Designing a minibinder against a Spirochaetales hemerythrin family protein

The target is a hemerythrin family protein from Spirochaetales, possibly one domain of it.

Target sequence: MESEDLVKWEDRYSVGIQLMDDQHKELIRLTNELYKSCLASDEAARAYFTTTIKATVDYVKYHFAAEEKLLENIKYPDIGNHKKWHESFVKQVLEDAQNFEDGKKFVPNTFVRFLKDWILSHIAVEDQNYALYIQNLKKQGVLAETIGM

Starting binder sequence: MEFTEEEKRLGREAVRRLASEDDDLFDKAFRLYRAFNYGEDEEEAREILESLTPEERELARLAVIDMRVRYLEAIQ

Modelled complex:
């Protein structure tokens, strides 16, 4: 039986930029797919988890690059701190994925919980800081052409 | 568990200081946070703590508080 999603999109996650909201929704979708893949114990489920973790890591990198480009374009003052959170997360996820591939210690359920919690806290807390900055730029009439949706 | 406003402020300051000045300690604090929050890699966490000076350990402790505060805000 197909299990329930671990996390669902909520309106409070919106940062007011459709491209970023769409990418955040895709991160949530991939997280849910990872969760579902670790509930089964057969060989097909393990193969699907392996494929999905690689796809998730690739999409995280893609999303962070797109987000950082947006923040550069709008001259977000706190971009250095934002990038450090991105870099540290990617480093740890890559280390975890490497441990999985090497047959070292790796607990799929714990990894998925970590991934979900980090993504939600980043979107709901850290990303909201740049969402506020963007709202202020929109009030000043600066922004729509710069972020090229 | 709740944190005082002073603990929250000191945690934010510690994380921001580490993010700008000490990538290695930031990453170690992040690993310590994961051990605390998820029970992951307790042996690695012990090794990290043993490698830190008392000053580094206090900064890491404060950074972990900030990471925990962010987690709690997200799940509410």
């Amino acid at each position: 039986m197909e299990s329930e999603d671990l996390v669902k999109w909520e309106d409070r996650y919106s940062v007011g930029i459709q491209l970023m909201d769409d990418q955040h929704k895709e991160l949530i979708r991939l997280t849910n797919e990872l969760y579902k893949s670790c509930l089964a114990s057969d060989e097909a489920a393990r193969a699907y988890f392996t494929t999905t973790i690689k796809a998730t890591v690739d999409y995280v990198k893609y999303h962070f690059a797109a987000e950082e480009k947006l923040l550069e374009n709008i001259k977000y003052p706190d971009i250095g701190n934002h990038k450090k959170w991105h870099e540290s997360f990617v480093k740890q996820v890559l280390e975890d994925a490497q441990n999985f591939e090497d047959g070292k210690k790796f607990v799929p359920n714990t990894f998925v919980r970590f991934l979900k919690d980090w993504i939600l806290s980043h979107i709901a807390v850290e990303d909201q800081n740049y969402a506020l900055y963007i709202q202020n730029l929109k009030k000043q009439g600066v922004l729509a052409e710069t972020i090229g949706m | 568990m709740e944190f005082t406003e002073e603990e929250k402020r000191l945690g934010r300051e510690a994380v921001r200081r580490l993010a700008s000045e000490d990538d290695d300690l930031f990453d170690k604090a992040f690993r310590l946070y994961r051990a605390f929050n998820y029970g992951e890699d307790e042996e690695e966490a012990r090794e990290i703590l043993e490698s830190l000076t008392p000053e580094e350990r206090e900064l890491a402790r404060l950074a972990v508080i900030d990471m925990r505060v962010r987690y709690l805000e997200a799940i509410q």

All structures and binding effects described here are predicted by computation, not measured.

1. Q: Do F30H, R31K and E40K together improve predicted binding? A: No, they make it far worse. On binder helix 2, F30 lies against target S88, F89, Q92, F114 and W118. Histidine hydrogen-bonds to S88 and Q92 but loses F114 and W118. Binder K31 keeps the salt bridge to target E95 and drops the one to D96, which pairs with K40 in the binder's loop. Lost aromatic contact is a plausible cause, though the mutations are not separated. The starting design remains the baseline.

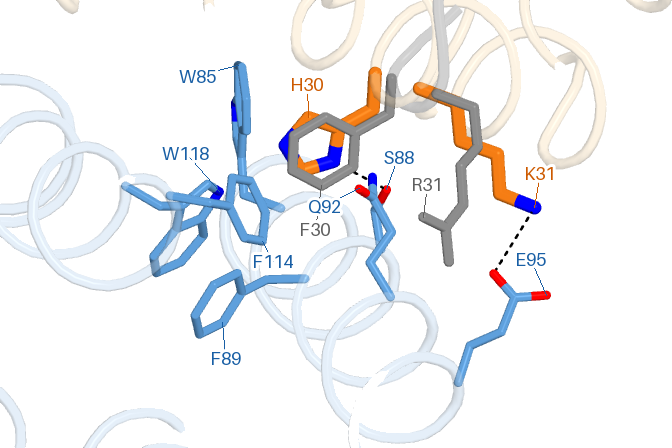
F30H and R31K near target F89, Q92, E95, F114 and W118, with old side chains gray, new ones orange and target residues blue. Only one of the repeated predictions is pictured each time, with dashes for its possible hydrogen bonds; the text counts only contacts that most of the models share.

2. Q: Is the R34H and E73R candidate expected to bind more tightly than the baseline? A: No, less tightly. Binder R34, on helix 2, hydrogen-bonds to target Q92 and forms a salt bridge with D96. The shorter, mostly neutral histidine touches Q92 and F114 but makes neither bond. On helix 4, R73 gains contact with target V125, apparently too little to compensate.

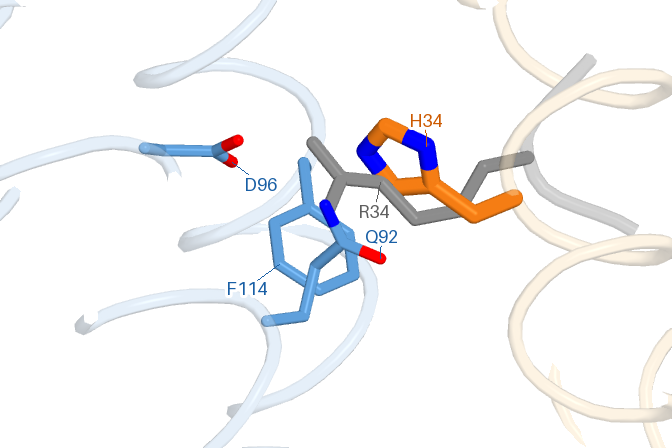
R34H beside target Q92, D96 and F114.

3. Q: Only predicted gains in binding earn a place. Does Y38N with A74E qualify? A: It doesn't; predicted binding falls sharply, and the candidate cannot be placed reliably on the target. In the baseline, Y38 on binder helix 2 covers target R113 and F114 and hydrogen-bonds to D117. A74, on helix 4, sits against target S121. Removing the ring or crowding a charge into alanine's place could each be responsible.

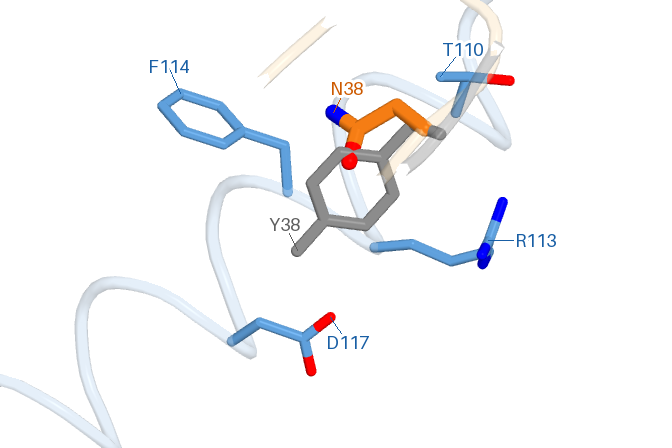
Y38N, laid onto the baseline's pose, with target T110, R113, F114 and D117.

4. Q: Keep, cut or indifferent: R31N with R70H? A: Cut; predicted binding is much worse, with no dependable model of the complex. Binder R31 normally pairs with target E95 and D96, while R70, on helix 4, lies along target W85 and pairs with E126. Both replacements give up length and positive charge, which these acidic partners probably favor.

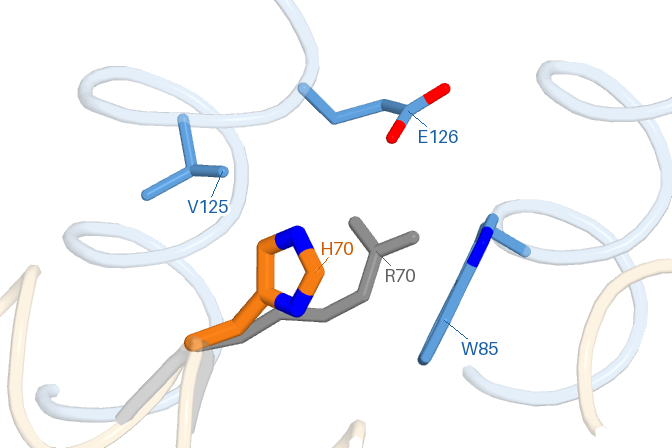
R70H, laid onto the baseline's pose, with target W85, V125 and E126.

5. Q: What is the impact of F30W, R31K and R34Q on binding strength? A: Predicted strength drops steeply, and the binding arrangement becomes uncertain. All three lie on the face of binder helix 2 that meets target Q92. Tryptophan may be too bulky for the space F30 fills, and glutamine cannot reproduce R34's salt bridge to target D96. Their separate effects are unknown.

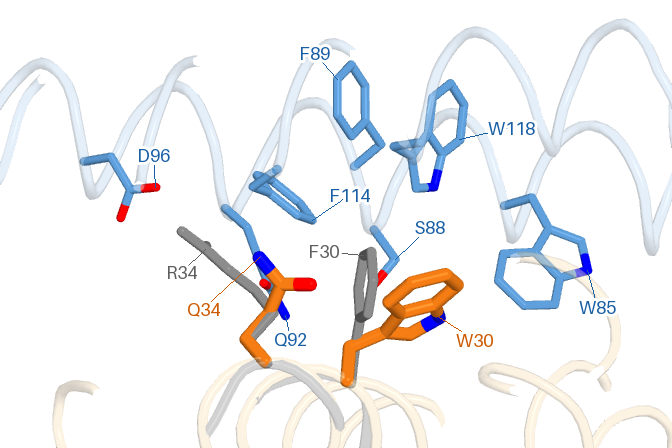
F30W and R34Q, laid onto the baseline's pose, with target residues including F89, Q92, D96, F114 and W118.

6. Q: Weaker or stronger: the binder with R34E, D41E and R70H? A: Much weaker in the prediction, which finds no trustworthy placement. R34E puts a negative charge where the binder pairs with target D96, so repulsion is likely. R70H again removes the arginine that reaches target E126. D41E lengthens a loop residue paired with target K105 but preserves its charge, making it the mildest change chemically.

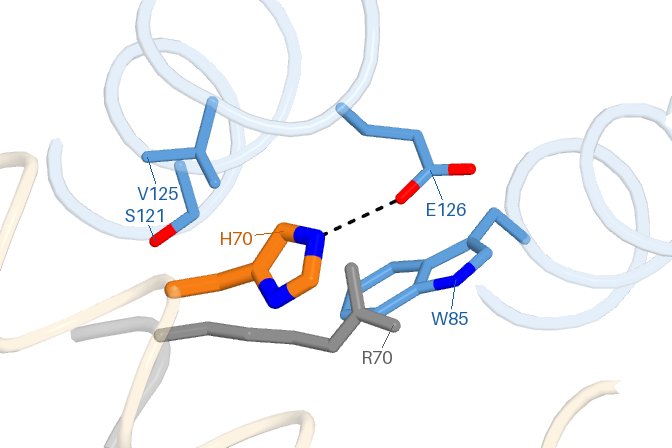
R70H with target W85, S121, V125 and E126.

7. Q: Does D27L improve predicted binding? A: No, it makes it far worse, leaving the binder's position unresolved. D27, on binder helix 2, forms salt bridges with target K84 and K91 and a hydrogen bond with S88. Leucine's hydrocarbon side chain can do none of this. Because the mutation stands alone, the loss belongs to this position, and the broken polar network is the likely reason.

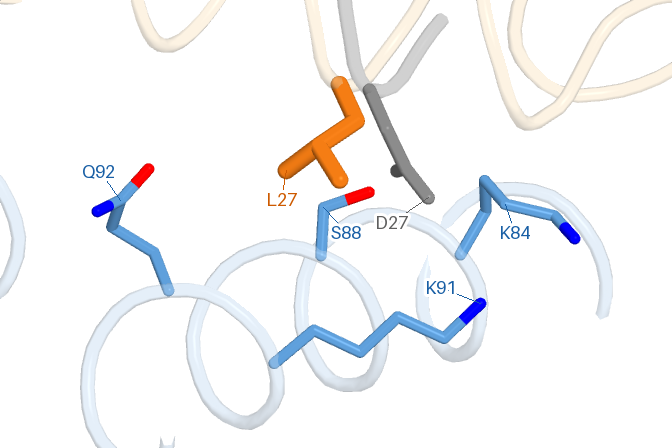
D27L among target K84, S88, K91 and Q92.

8. Q: Is the candidate with R31K, N37Q and R68I modelled to bind more tightly than the baseline? A: Yes, more tightly, and it becomes the baseline. Binder K31 keeps the salt bridge to target E95, gives up D96 and hydrogen-bonds to Q92, while binder R34 loses its own hydrogen bond there. Q37, on helix 2, only grazes target R113 and D117, and position 68, on helix 4, has no stable contact before or after. These contacts do not clearly explain the gain. They do show lysine fitting at 31, which suggests that the accompanying mutations hurt candidates 1 and 5.

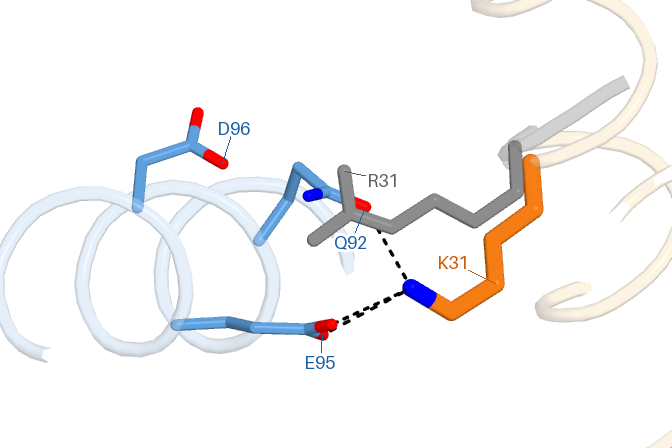
R31K with target Q92, E95 and D96.

9. Q: If predicted binding has to rise, do R16I, M67Q and E73D qualify? A: They don't; it goes down a long way. R16, on binder helix 1, forms a salt bridge with target D78, whereas isoleucine merely brushes N81. On helix 4, Q67 still touches target W85 but is more polar than methionine, and D73 stays peripheral. The lost charge pair and a poorer partner for W85 may both matter, even though binder R12 gains a salt bridge to target E126.

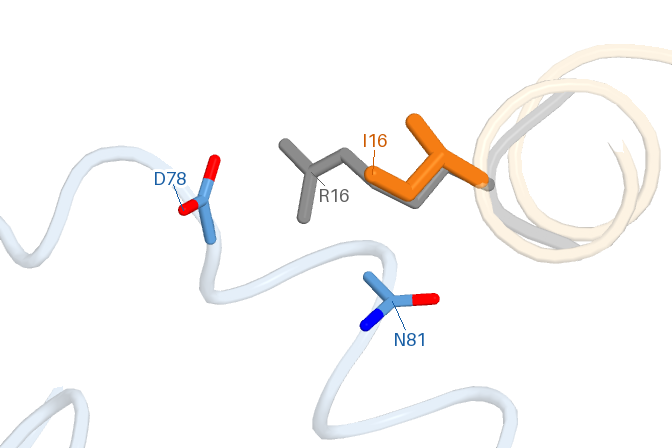
R16I near target D78 and N81.

10. Q: What is the call on D23Y, Y38V and R70V: keep, cut or indifferent? A: Cut; predicted binding worsens greatly, and no convincing complex emerges. Tyrosine adds bulk where D23, on binder helix 2, nestles against target K84. Valine at 38 lacks the ring and hydroxyl that serve target F114 and D117, and valine at 70 cannot pair with target E126. Any of these could be damaging.

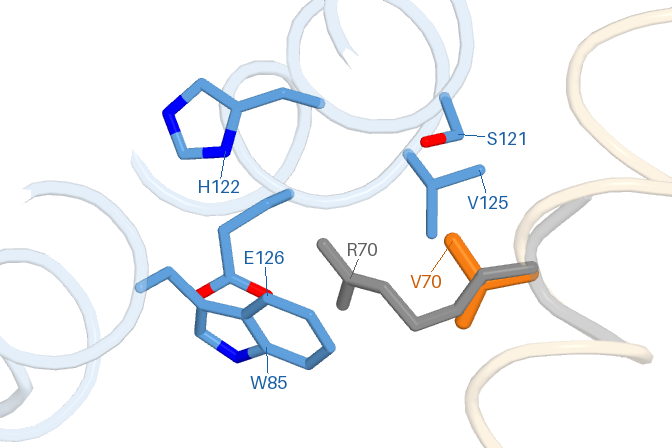
R70V, laid onto the baseline's pose, with target W85, S121, H122, V125 and E126.

11. Q: How do E13A and V15T affect binding strength? A: Predicted strength increases, and both are carried into the baseline. They sit on binder helix 1, where position 13 has no lasting target contact with either side chain. T15, similar in shape to valine, rests on target W85 as before. Alanine might help stabilize the helix, but the contacts offer no explanation.

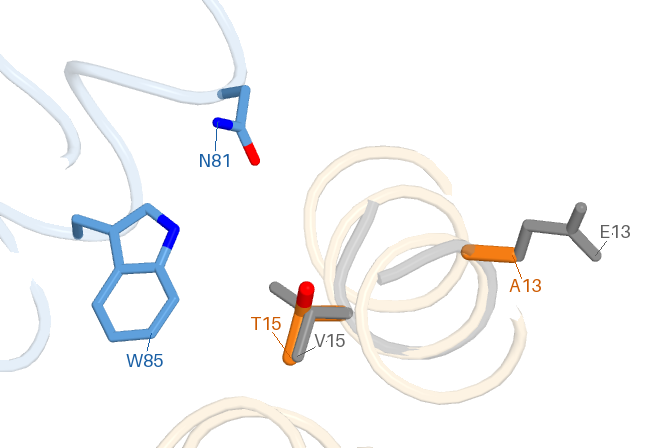
V15T and E13A with target N81 and W85.

12. Q: Weaker or stronger: the binder with Y38H, R70S and Y71F? A: Far weaker, as modelled. Binder H38 touches target F114 and D117 but loses T110, R113 and the hydrogen bond to D117. S70 gives up both the contact with target W85 and the salt bridge to E126, and binder T15 also leaves W85. F71, on helix 4, still meets target D117, so the shorter side chains at 38 and 70 are the likelier causes.

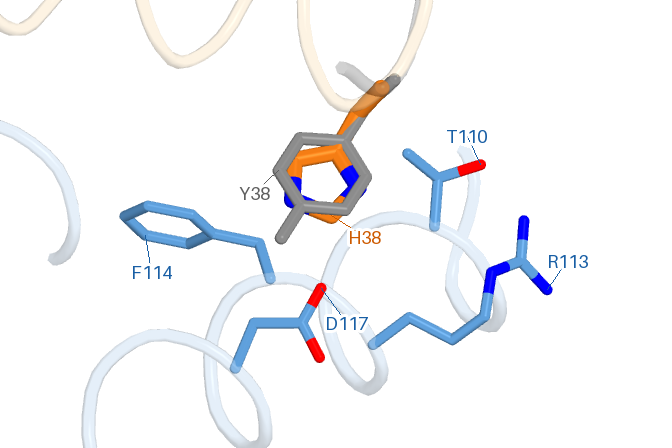
Y38H with target T110, R113, F114 and D117.

13. Q: Do F26K and Y38E improve predicted binding? A: No, they make it much worse, and the model cannot settle on a placement. F26, on binder helix 2, lies against target K84, W85 and S88. Lysine there would bring a positive charge near K84, while glutamate at 38 would bring a negative one near target D117. Each mutation thus trades an aromatic ring for possible repulsion.

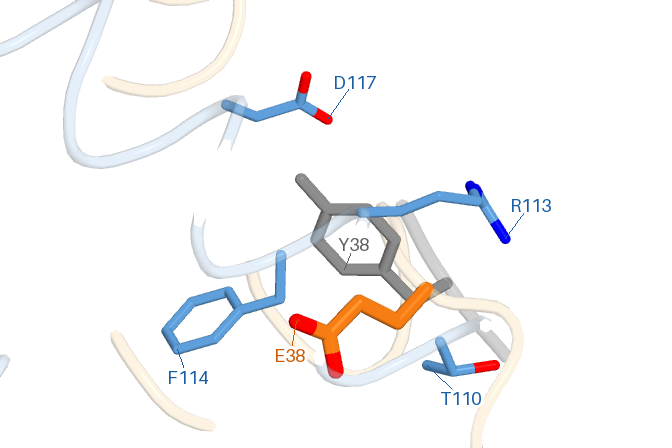
Y38E, laid onto the baseline's pose, with target T110, R113, F114 and D117.

14. Q: Is the Q37K, E40Q and M67L candidate predicted to bind more tightly than the baseline? A: No, less tightly, despite new contacts. Binder K37 gains a salt bridge to target D117, and Q40 keeps the hydrogen bond to target T110 while also reaching V107. L67 still touches target W85, but binder F30 loses target F89. The contacts leave the decline largely unexplained, and they show that an added salt bridge does not guarantee a predicted gain.

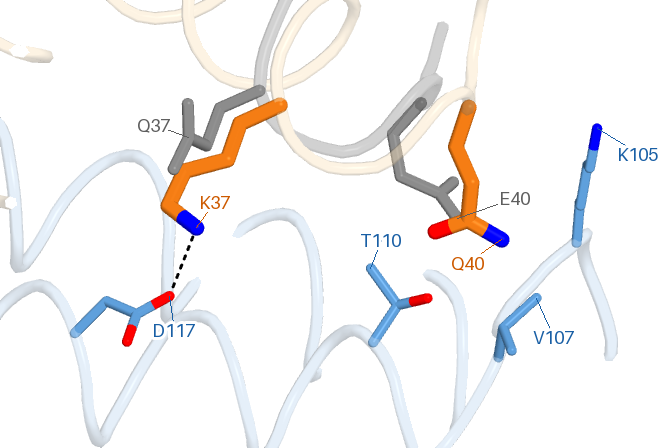
E40Q and Q37K with target K105, V107, T110 and D117.

15. Q: Does F26M qualify as a predicted improvement? A: It doesn't; computed binding drops heavily. Methionine keeps contact with target W85 but loses K84 and S88. The disturbance spreads along binder helix 2: D23 loses its close fit against target K84, and D27 loses its salt bridge to K84 and hydrogen bond to S88. This lone mutation suggests that the rigid ring supports its polar neighbors in a way a flexible hydrophobic chain cannot.

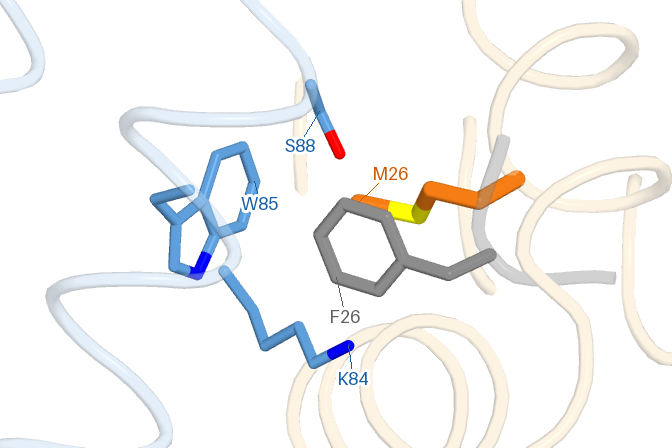
F26M against target K84, W85 and S88.

16. Q: Keep, cut or indifferent: D23S? A: Keep; predicted binding improves, and this becomes the baseline. Binder S23 retains the backbone hydrogen bond and close fit to target K84, replacing aspartate's salt bridge with a hydrogen bond. Elsewhere, binder E40 loses its hydrogen bond to target T110, and binder D41 comes near the like-charged target E95. A small neutral residue may suffice at 23 because binder D27 already pairs with K84, though the contacts do not settle the reason.

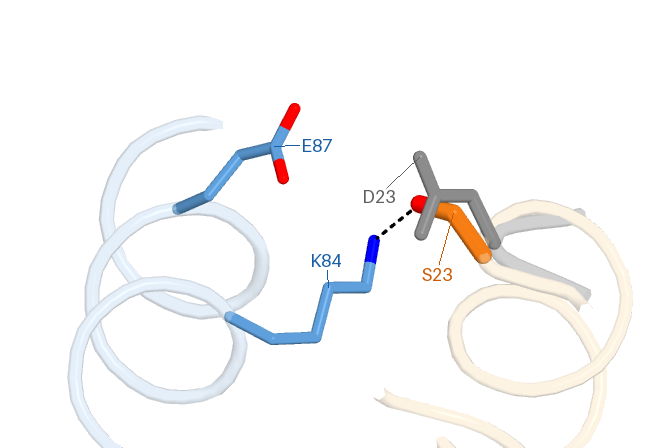
D23S beside target K84 and E87.

The best design overall carries E13A, V15T, D23S, R31K, N37Q and R68I. It is predicted to bind far better than the starting design, and its interface is modelled with confidence.

Final binder sequence: MEFTEEEKRLGRAATRRLASEDSDLFDKAFKLYRAFQYGEDEEEAREILESLTPEERELARLAVIDMIVRYLEAIQ

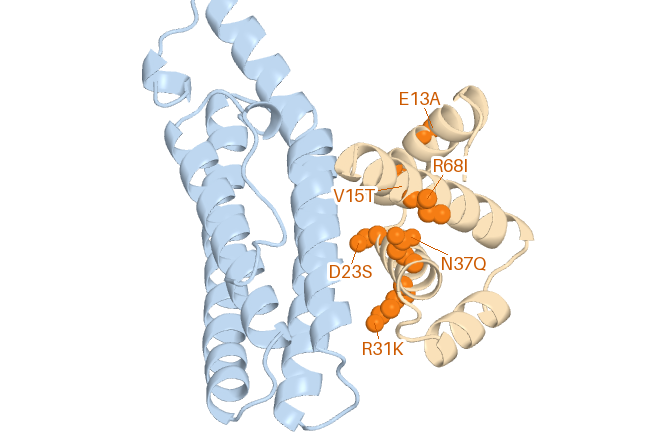
The whole final complex, with the target pale blue, the binder pale orange and side chains that differ from the start as orange spheres.

For this target, the predictions favor a binder whose helix 2 presents a row of aromatic rings: F26 against target K84, W85 and S88, F30 against F114 and W118, and Y38 over R113 and F114 with a hydrogen bond to D117. They also favor matched charges, with binder D27 facing target K84 and K91, K31 facing E95 and R34 facing D96. On the flanking helices, long positive side chains at binder 16 and 70 reach target D78 and E126, while T15, M67 and R70 cover target W85. Small residues appear to suit binder 23, where serine is favored over aspartate, and 74, beside target S121.

The clearest things to avoid are leucine at binder 27 and methionine at 26, each predicted to be very costly on its own. Replacing F30 or Y38, or shortening R16, R34 or R70, is also disfavored, although that evidence comes only from combined mutations. The predicted gains come from candidates that leave these anchors in place and make modest changes around them.